Tuning a nanobody against a STAS domain protein

The target is a STAS domain-containing protein from Rubinisphaera, and the sequence used here may be just one domain of it. The site spans helices and neighbouring loops, with a mix of hydrophobic, polar and acidic side chains.

Target sequence: MSEYTKNFQPFYFSLEPNGKIAVVRFKHPRLSEEDNIEQLGFELMHIVDQLGYNQIILSMKGVEWVTSSILGKLIHLHRHLQRINGELALCELAPGVVDVMETSRLHTYFCILPGVEESIAQFETEK

Starting nanobody (VHH): QVQLVESGGGLVQAGGSLRLSCAASRRSRHVYVMAWFRQAPGKEREFVAKILIVLNTTTYGDSVKGRFTISRDNAEYLVYLQMDSLKPEDTAVYYCAASTSLKASDSEDDYDYWGQGTQVTVSS

All structures and outcomes here are computed predictions, not laboratory measurements. Residues are numbered sequentially along each chain, not by an antibody scheme. Every swap is in the nanobody, whose binding loops are CDR1, CDR2 and CDR3. Each mutant is made from, and compared with, the current lead, meaning the best design so far.

1. What does phenylalanine in place of Leu102 do in CDR3? Result: predicted binding is reduced. The leucine nestles against target Val98, Glu102 and His107, with a backbone hydrogen bond to that glutamate. The mutant cannot be placed reliably, but a rigid ring may fit this spot poorly.

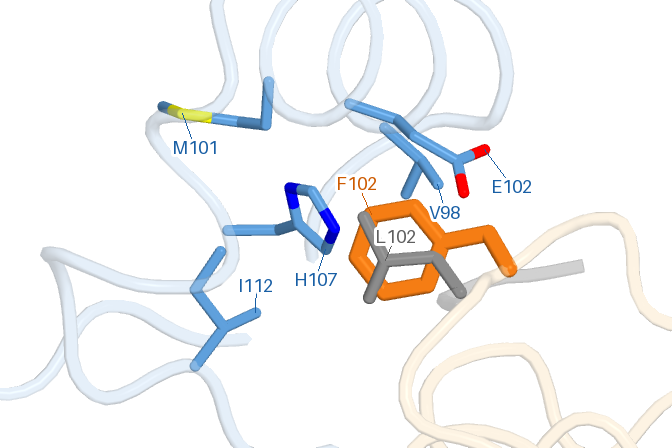
Phenylalanine (orange) in place of Leu102 (gray), with target Val98, Met101, Glu102 and His107 in blue. The close-ups each come from a single predicted structure, whose polar contacts are dashed; a bond that most other predictions lack is treated as absent in the text.

2. How does asparagine in place of Leu55 fare in CDR2? Result: it is predicted to weaken binding. Leu55 rests on target Pro95 and Val98, while the mutant's position is uncertain. A polar amide is probably a poor partner for those nonpolar side chains.

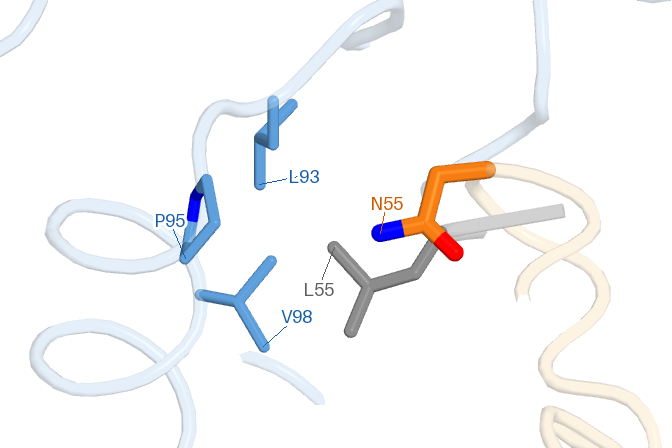
Asparagine in place of Leu55, with target Leu93, Pro95 and Val98.

3. What about asparagine in place of Ser101, in CDR3? Result: the swap is expected to reduce affinity. Serine hydrogen-bonds to target Glu102. Asparagine can donate hydrogen bonds too, but may be too long here, although there is no dependable model to check.

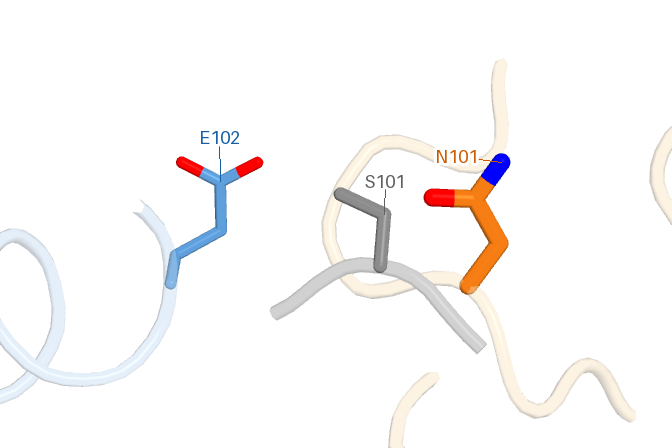
Asparagine in place of Ser101, with target Glu102.

4. What comes of proline in place of Arg29, plus threonine in place of Leu102? Result: predicted binding drops. Arg29, in CDR1, forms salt bridges with target Glu87 and Glu126 and leans on target Cys111. No clear bound arrangement emerges. Proline could distort CDR1, or threonine could cover too little of leucine's patch, but the effects cannot be separated.

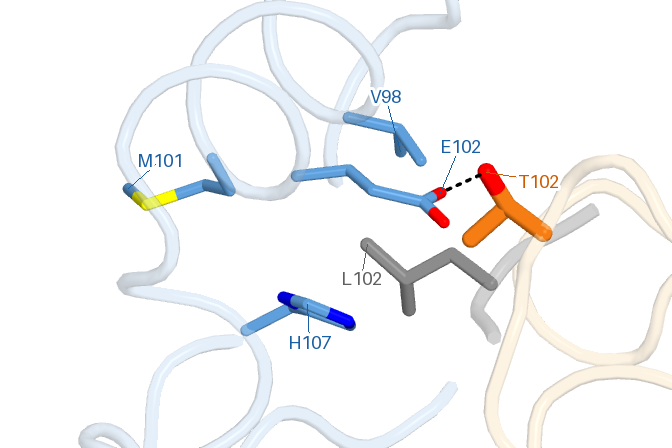
Threonine in place of Leu102, with target Val98, Met101, Glu102 and His107.

5. How does CDR3 respond to tryptophan in place of Lys103? Result: expected affinity is reduced. Lysine lies against target Val98 and makes a salt bridge with target Asp99. Tryptophan removes the charge and adds considerable bulk, and its own contacts remain unresolved.

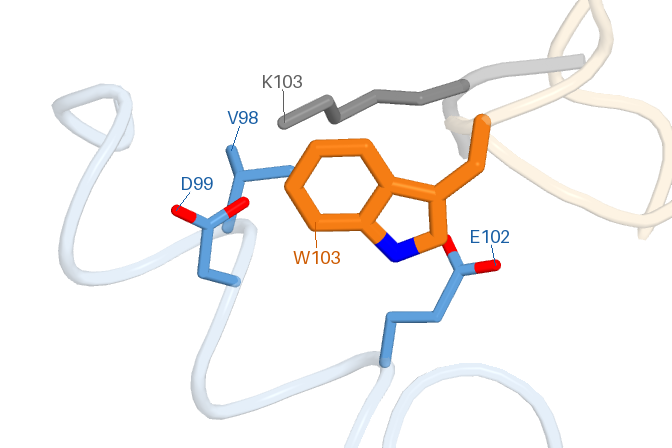
Tryptophan in place of Lys103, overlaid on the earlier design's pose, with target Val98, Asp99 and Glu102.

6. What happens in CDR1 with asparagine in place of Tyr32? Result: the swap is predicted to weaken binding. Tyrosine hydrogen-bonds to the backbone of target His107 and presses against that residue and target Ile112. The mutant has no convincing placement; asparagine is probably too short to do both jobs.

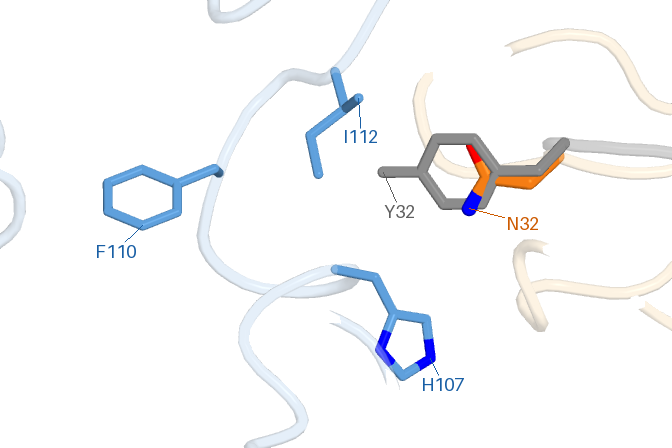
Asparagine in place of Tyr32, with target His107, Phe110 and Ile112.

7. And glutamate in place of Tyr32? Result: predicted binding is reduced. The new contacts are uncertain, but charged glutamate offers neither a ring to lay against target Ile112 nor a hydroxyl to offer the target backbone, which may explain the loss.

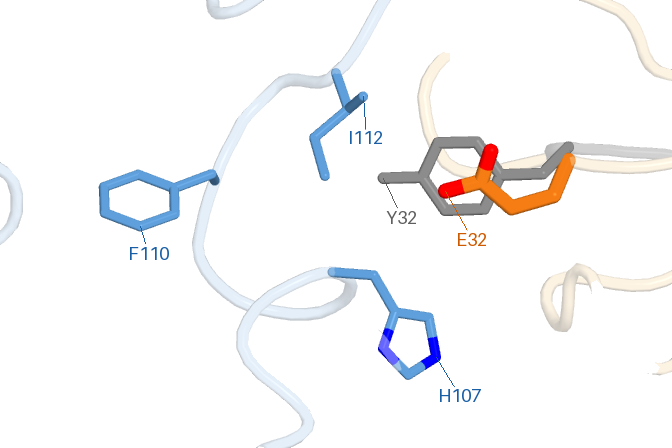
Glutamate in place of Tyr32, overlaid on the earlier design's pose, with target His107, Phe110 and Ile112.

8. What does tyrosine in place of Lys103 do? Result: it is expected to reduce affinity. Like tryptophan, it cannot keep the salt bridge to target Asp99 and yields no trustworthy complex. Either the lost charge or the aromatic bulk could be responsible.

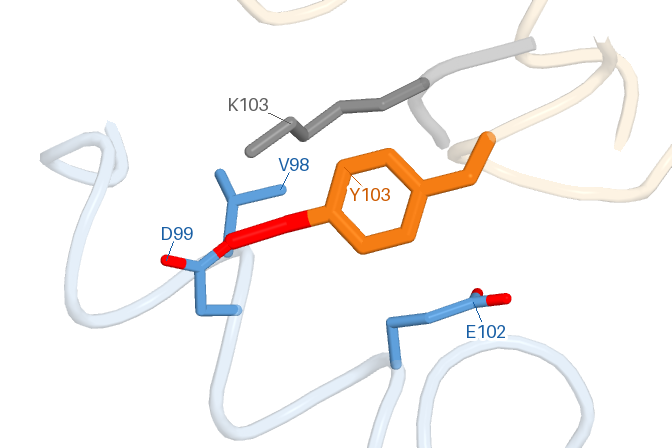
Tyrosine in place of Lys103, with target Val98, Asp99 and Glu102.

9. How about tyrosine in place of Arg29, with isoleucine in place of Leu55? Result: together they are predicted to weaken binding. Tyrosine cannot form arginine's salt bridges, and isoleucine, branching nearer the backbone, may sit differently on target Pro95 and Val98. The geometry is unclear, and neither swap can be blamed alone.

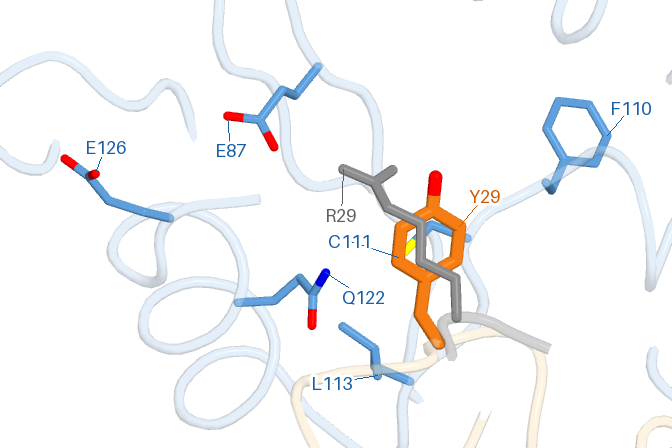
Tyrosine in place of Arg29, with target Glu87, Cys111, Gln122 and Glu126.

10. What about leucine in place of Lys103? Result: predicted binding is improved, and this mutant becomes the current lead. Leucine gives up the salt bridge to target Asp99 but stays against target Val98, while the nanobody's Leu102 gains contact with target Met101. The charge is therefore dispensable, which suggests that the aromatic swaps suffer from their size or shape.

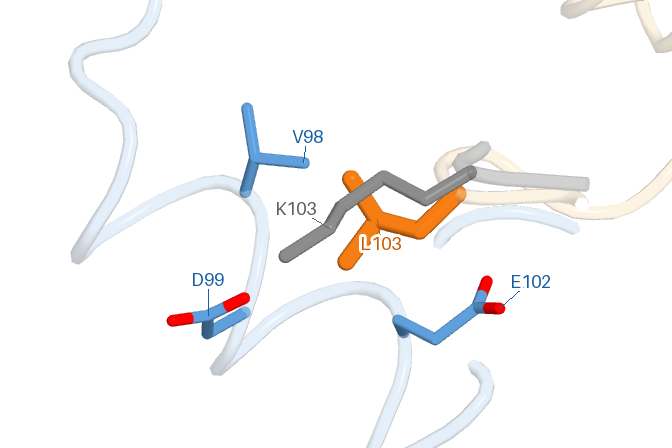
Leucine in place of Lys103, with target Val98, Asp99 and Glu102.

11. What follows from leucine in place of Arg29 and glutamine in place of Leu52? Result: the pair is expected to enhance affinity, and both swaps join the current lead. Leu29 loses the salt bridges, keeps contact with target Cys111 and adds target Gln122. In CDR2, Gln52 just grazes target Val98, where leucine has no consistent partner. The nanobody's Leu103 also shifts from target Val98 to target Glu102. Better packing may offset the lost charge, but neither swap can claim the credit alone.

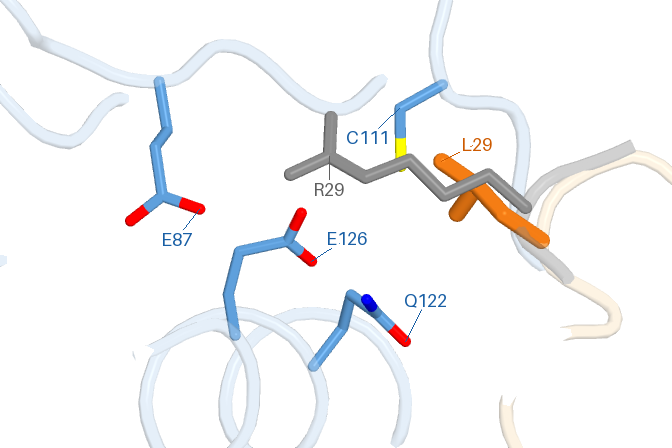
Leucine in place of Arg29, with target Glu87, Cys111, Gln122 and Glu126.

12. How does alanine in place of Arg26 fare in CDR1? Result: predicted binding is essentially unchanged, so the current lead keeps its arginine. Neither side chain makes lasting contact with the target, which probably explains the indifference.

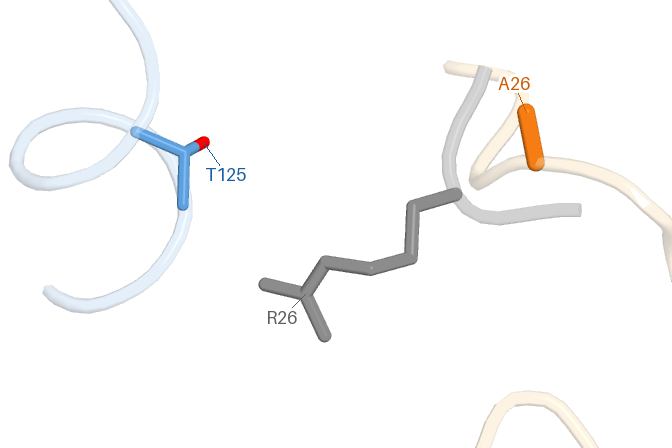
Alanine in place of Arg26, with target Thr125.

13. What happens with lysine in place of Tyr32? Result: it is predicted to weaken binding sharply. The mutant cannot be positioned with any certainty. A flexible, charged chain seems a poor substitute for a flat ring against target His107 and Ile112, in keeping with the asparagine and glutamate mutants.

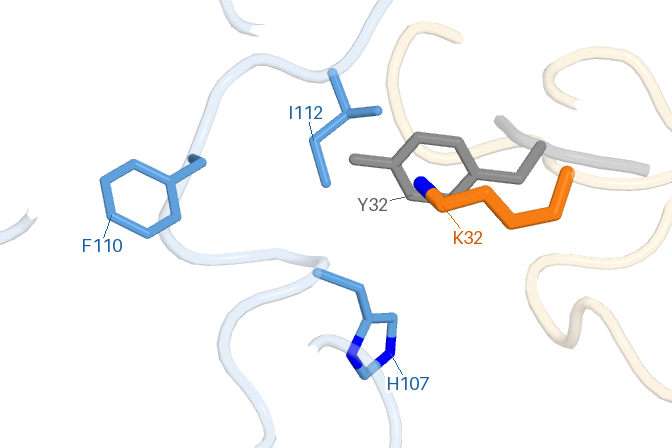
Lysine in place of Tyr32, with target His107, Phe110 and Ile112.

14. What do glutamine in place of Leu102 and valine in place of Leu103 do together? Result: predicted binding is greatly reduced. Both leucines touch target Glu102, and the first also covers target Val98, Met101 and His107. Added polarity, shorter reach or both could be at fault; the modelled complex is too uncertain to say.

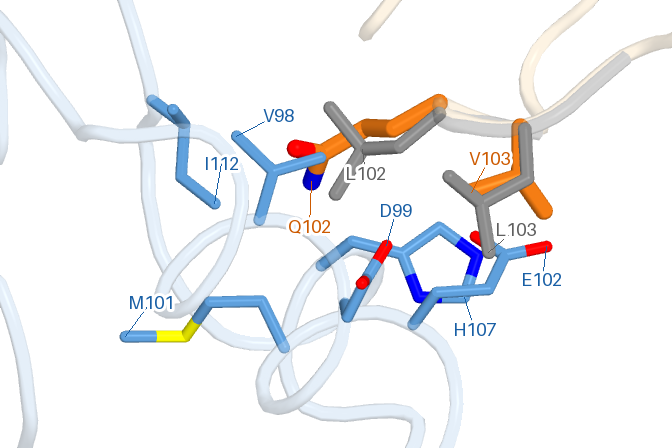
Glutamine in place of Leu102 and valine in place of Leu103, overlaid on the earlier design's pose, with target Val98, Met101, Glu102 and His107.

15. How does CDR2 respond to isoleucine in place of Val54? Result: the swap is predicted to strengthen binding and enters the current lead. Valine touches only target Ile112, whereas isoleucine also reaches target Leu113 and Pro114. Its extra carbon plausibly buries more of this hydrophobic loop.

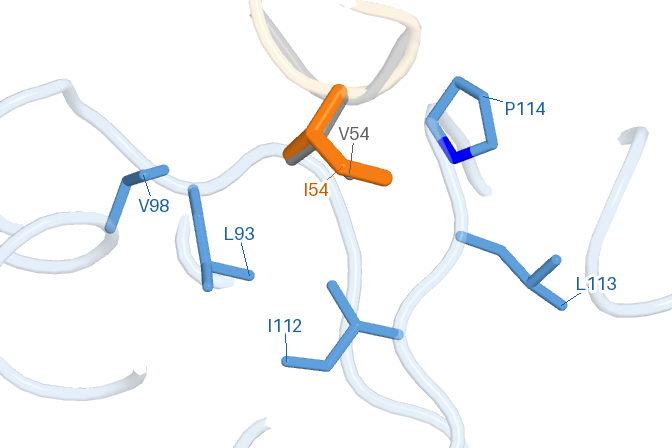
Isoleucine in place of Val54, with target Ile112, Leu113 and Pro114.

16. What comes of methionine in place of Leu55, with tyrosine in place of Leu102? Result: expected affinity falls steeply. Both leucines sit against target Val98, and no reliable picture of their replacements emerges. Tyrosine may share phenylalanine's apparent trouble fitting, but methionine could contribute too.

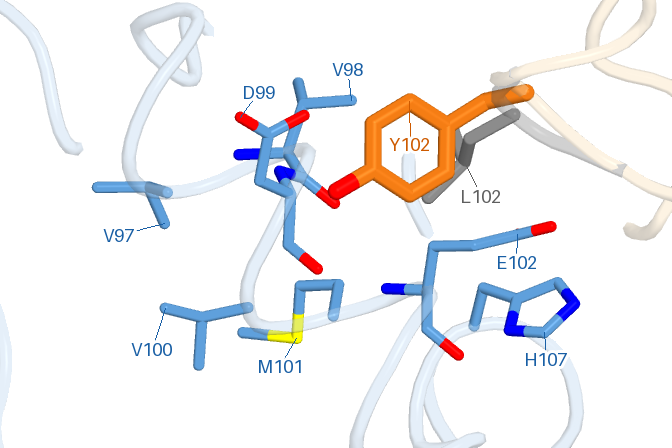
Tyrosine in place of Leu102, overlaid on the earlier design's pose, with target Val98, Met101, Glu102 and His107.

The best design overall is mutant 15, which carries leucine in place of Arg29, glutamine in place of Leu52, isoleucine in place of Val54 and leucine in place of Lys103. Its predicted binding is greatly improved over the start, and its interface is modelled with moderate confidence.

Final nanobody: QVQLVESGGGLVQAGGSLRLSCAASRRSLHVYVMAWFRQAPGKEREFVAKIQIILNTTTYGDSVKGRFTISRDNAEYLVYLQMDSLKPEDTAVYYCAASTSLLASDSEDDYDYWGQGTQVTVSS

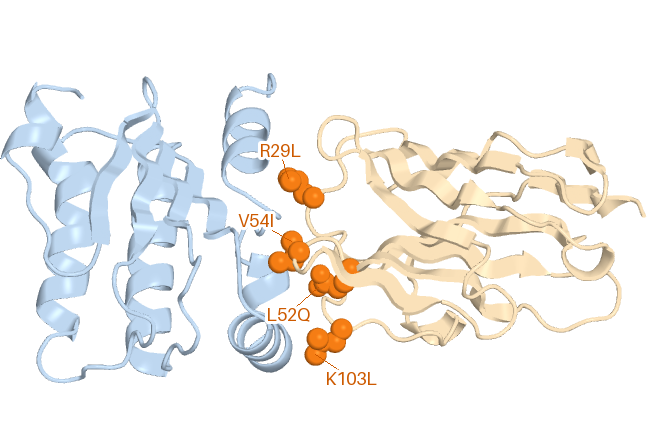
The final complex, with the target in pale blue, the nanobody in pale orange and the swapped side chains as orange spheres.

So what does this target want? The predictions favor medium-sized aliphatic side chains on its hydrophobic patches. The nanobody's Ile53 and Ile54 cover the target loop from Ile112 to Pro114, its Leu55 meets target Pro95 and Val98, and its Leu102 spans target Val98, Met101, Glu102 and His107. Leucine is also favored at nanobody position 103, and at 29 when paired with Gln52, even at the cost of salt bridges.

Around that packing, the predictions favor keeping the nanobody's Tyr32, with its ring and its hydrogen bond to the backbone of target His107, and its small Ser101, bonded to target Glu102. The nanobody's His30 and Asn74 also make contact but, like Ile53, are untested. The swaps to avoid, by these predictions, are aromatic rings at nanobody positions 102 and 103, asparagine at 55 or 101, and polar or charged side chains without a ring at 32.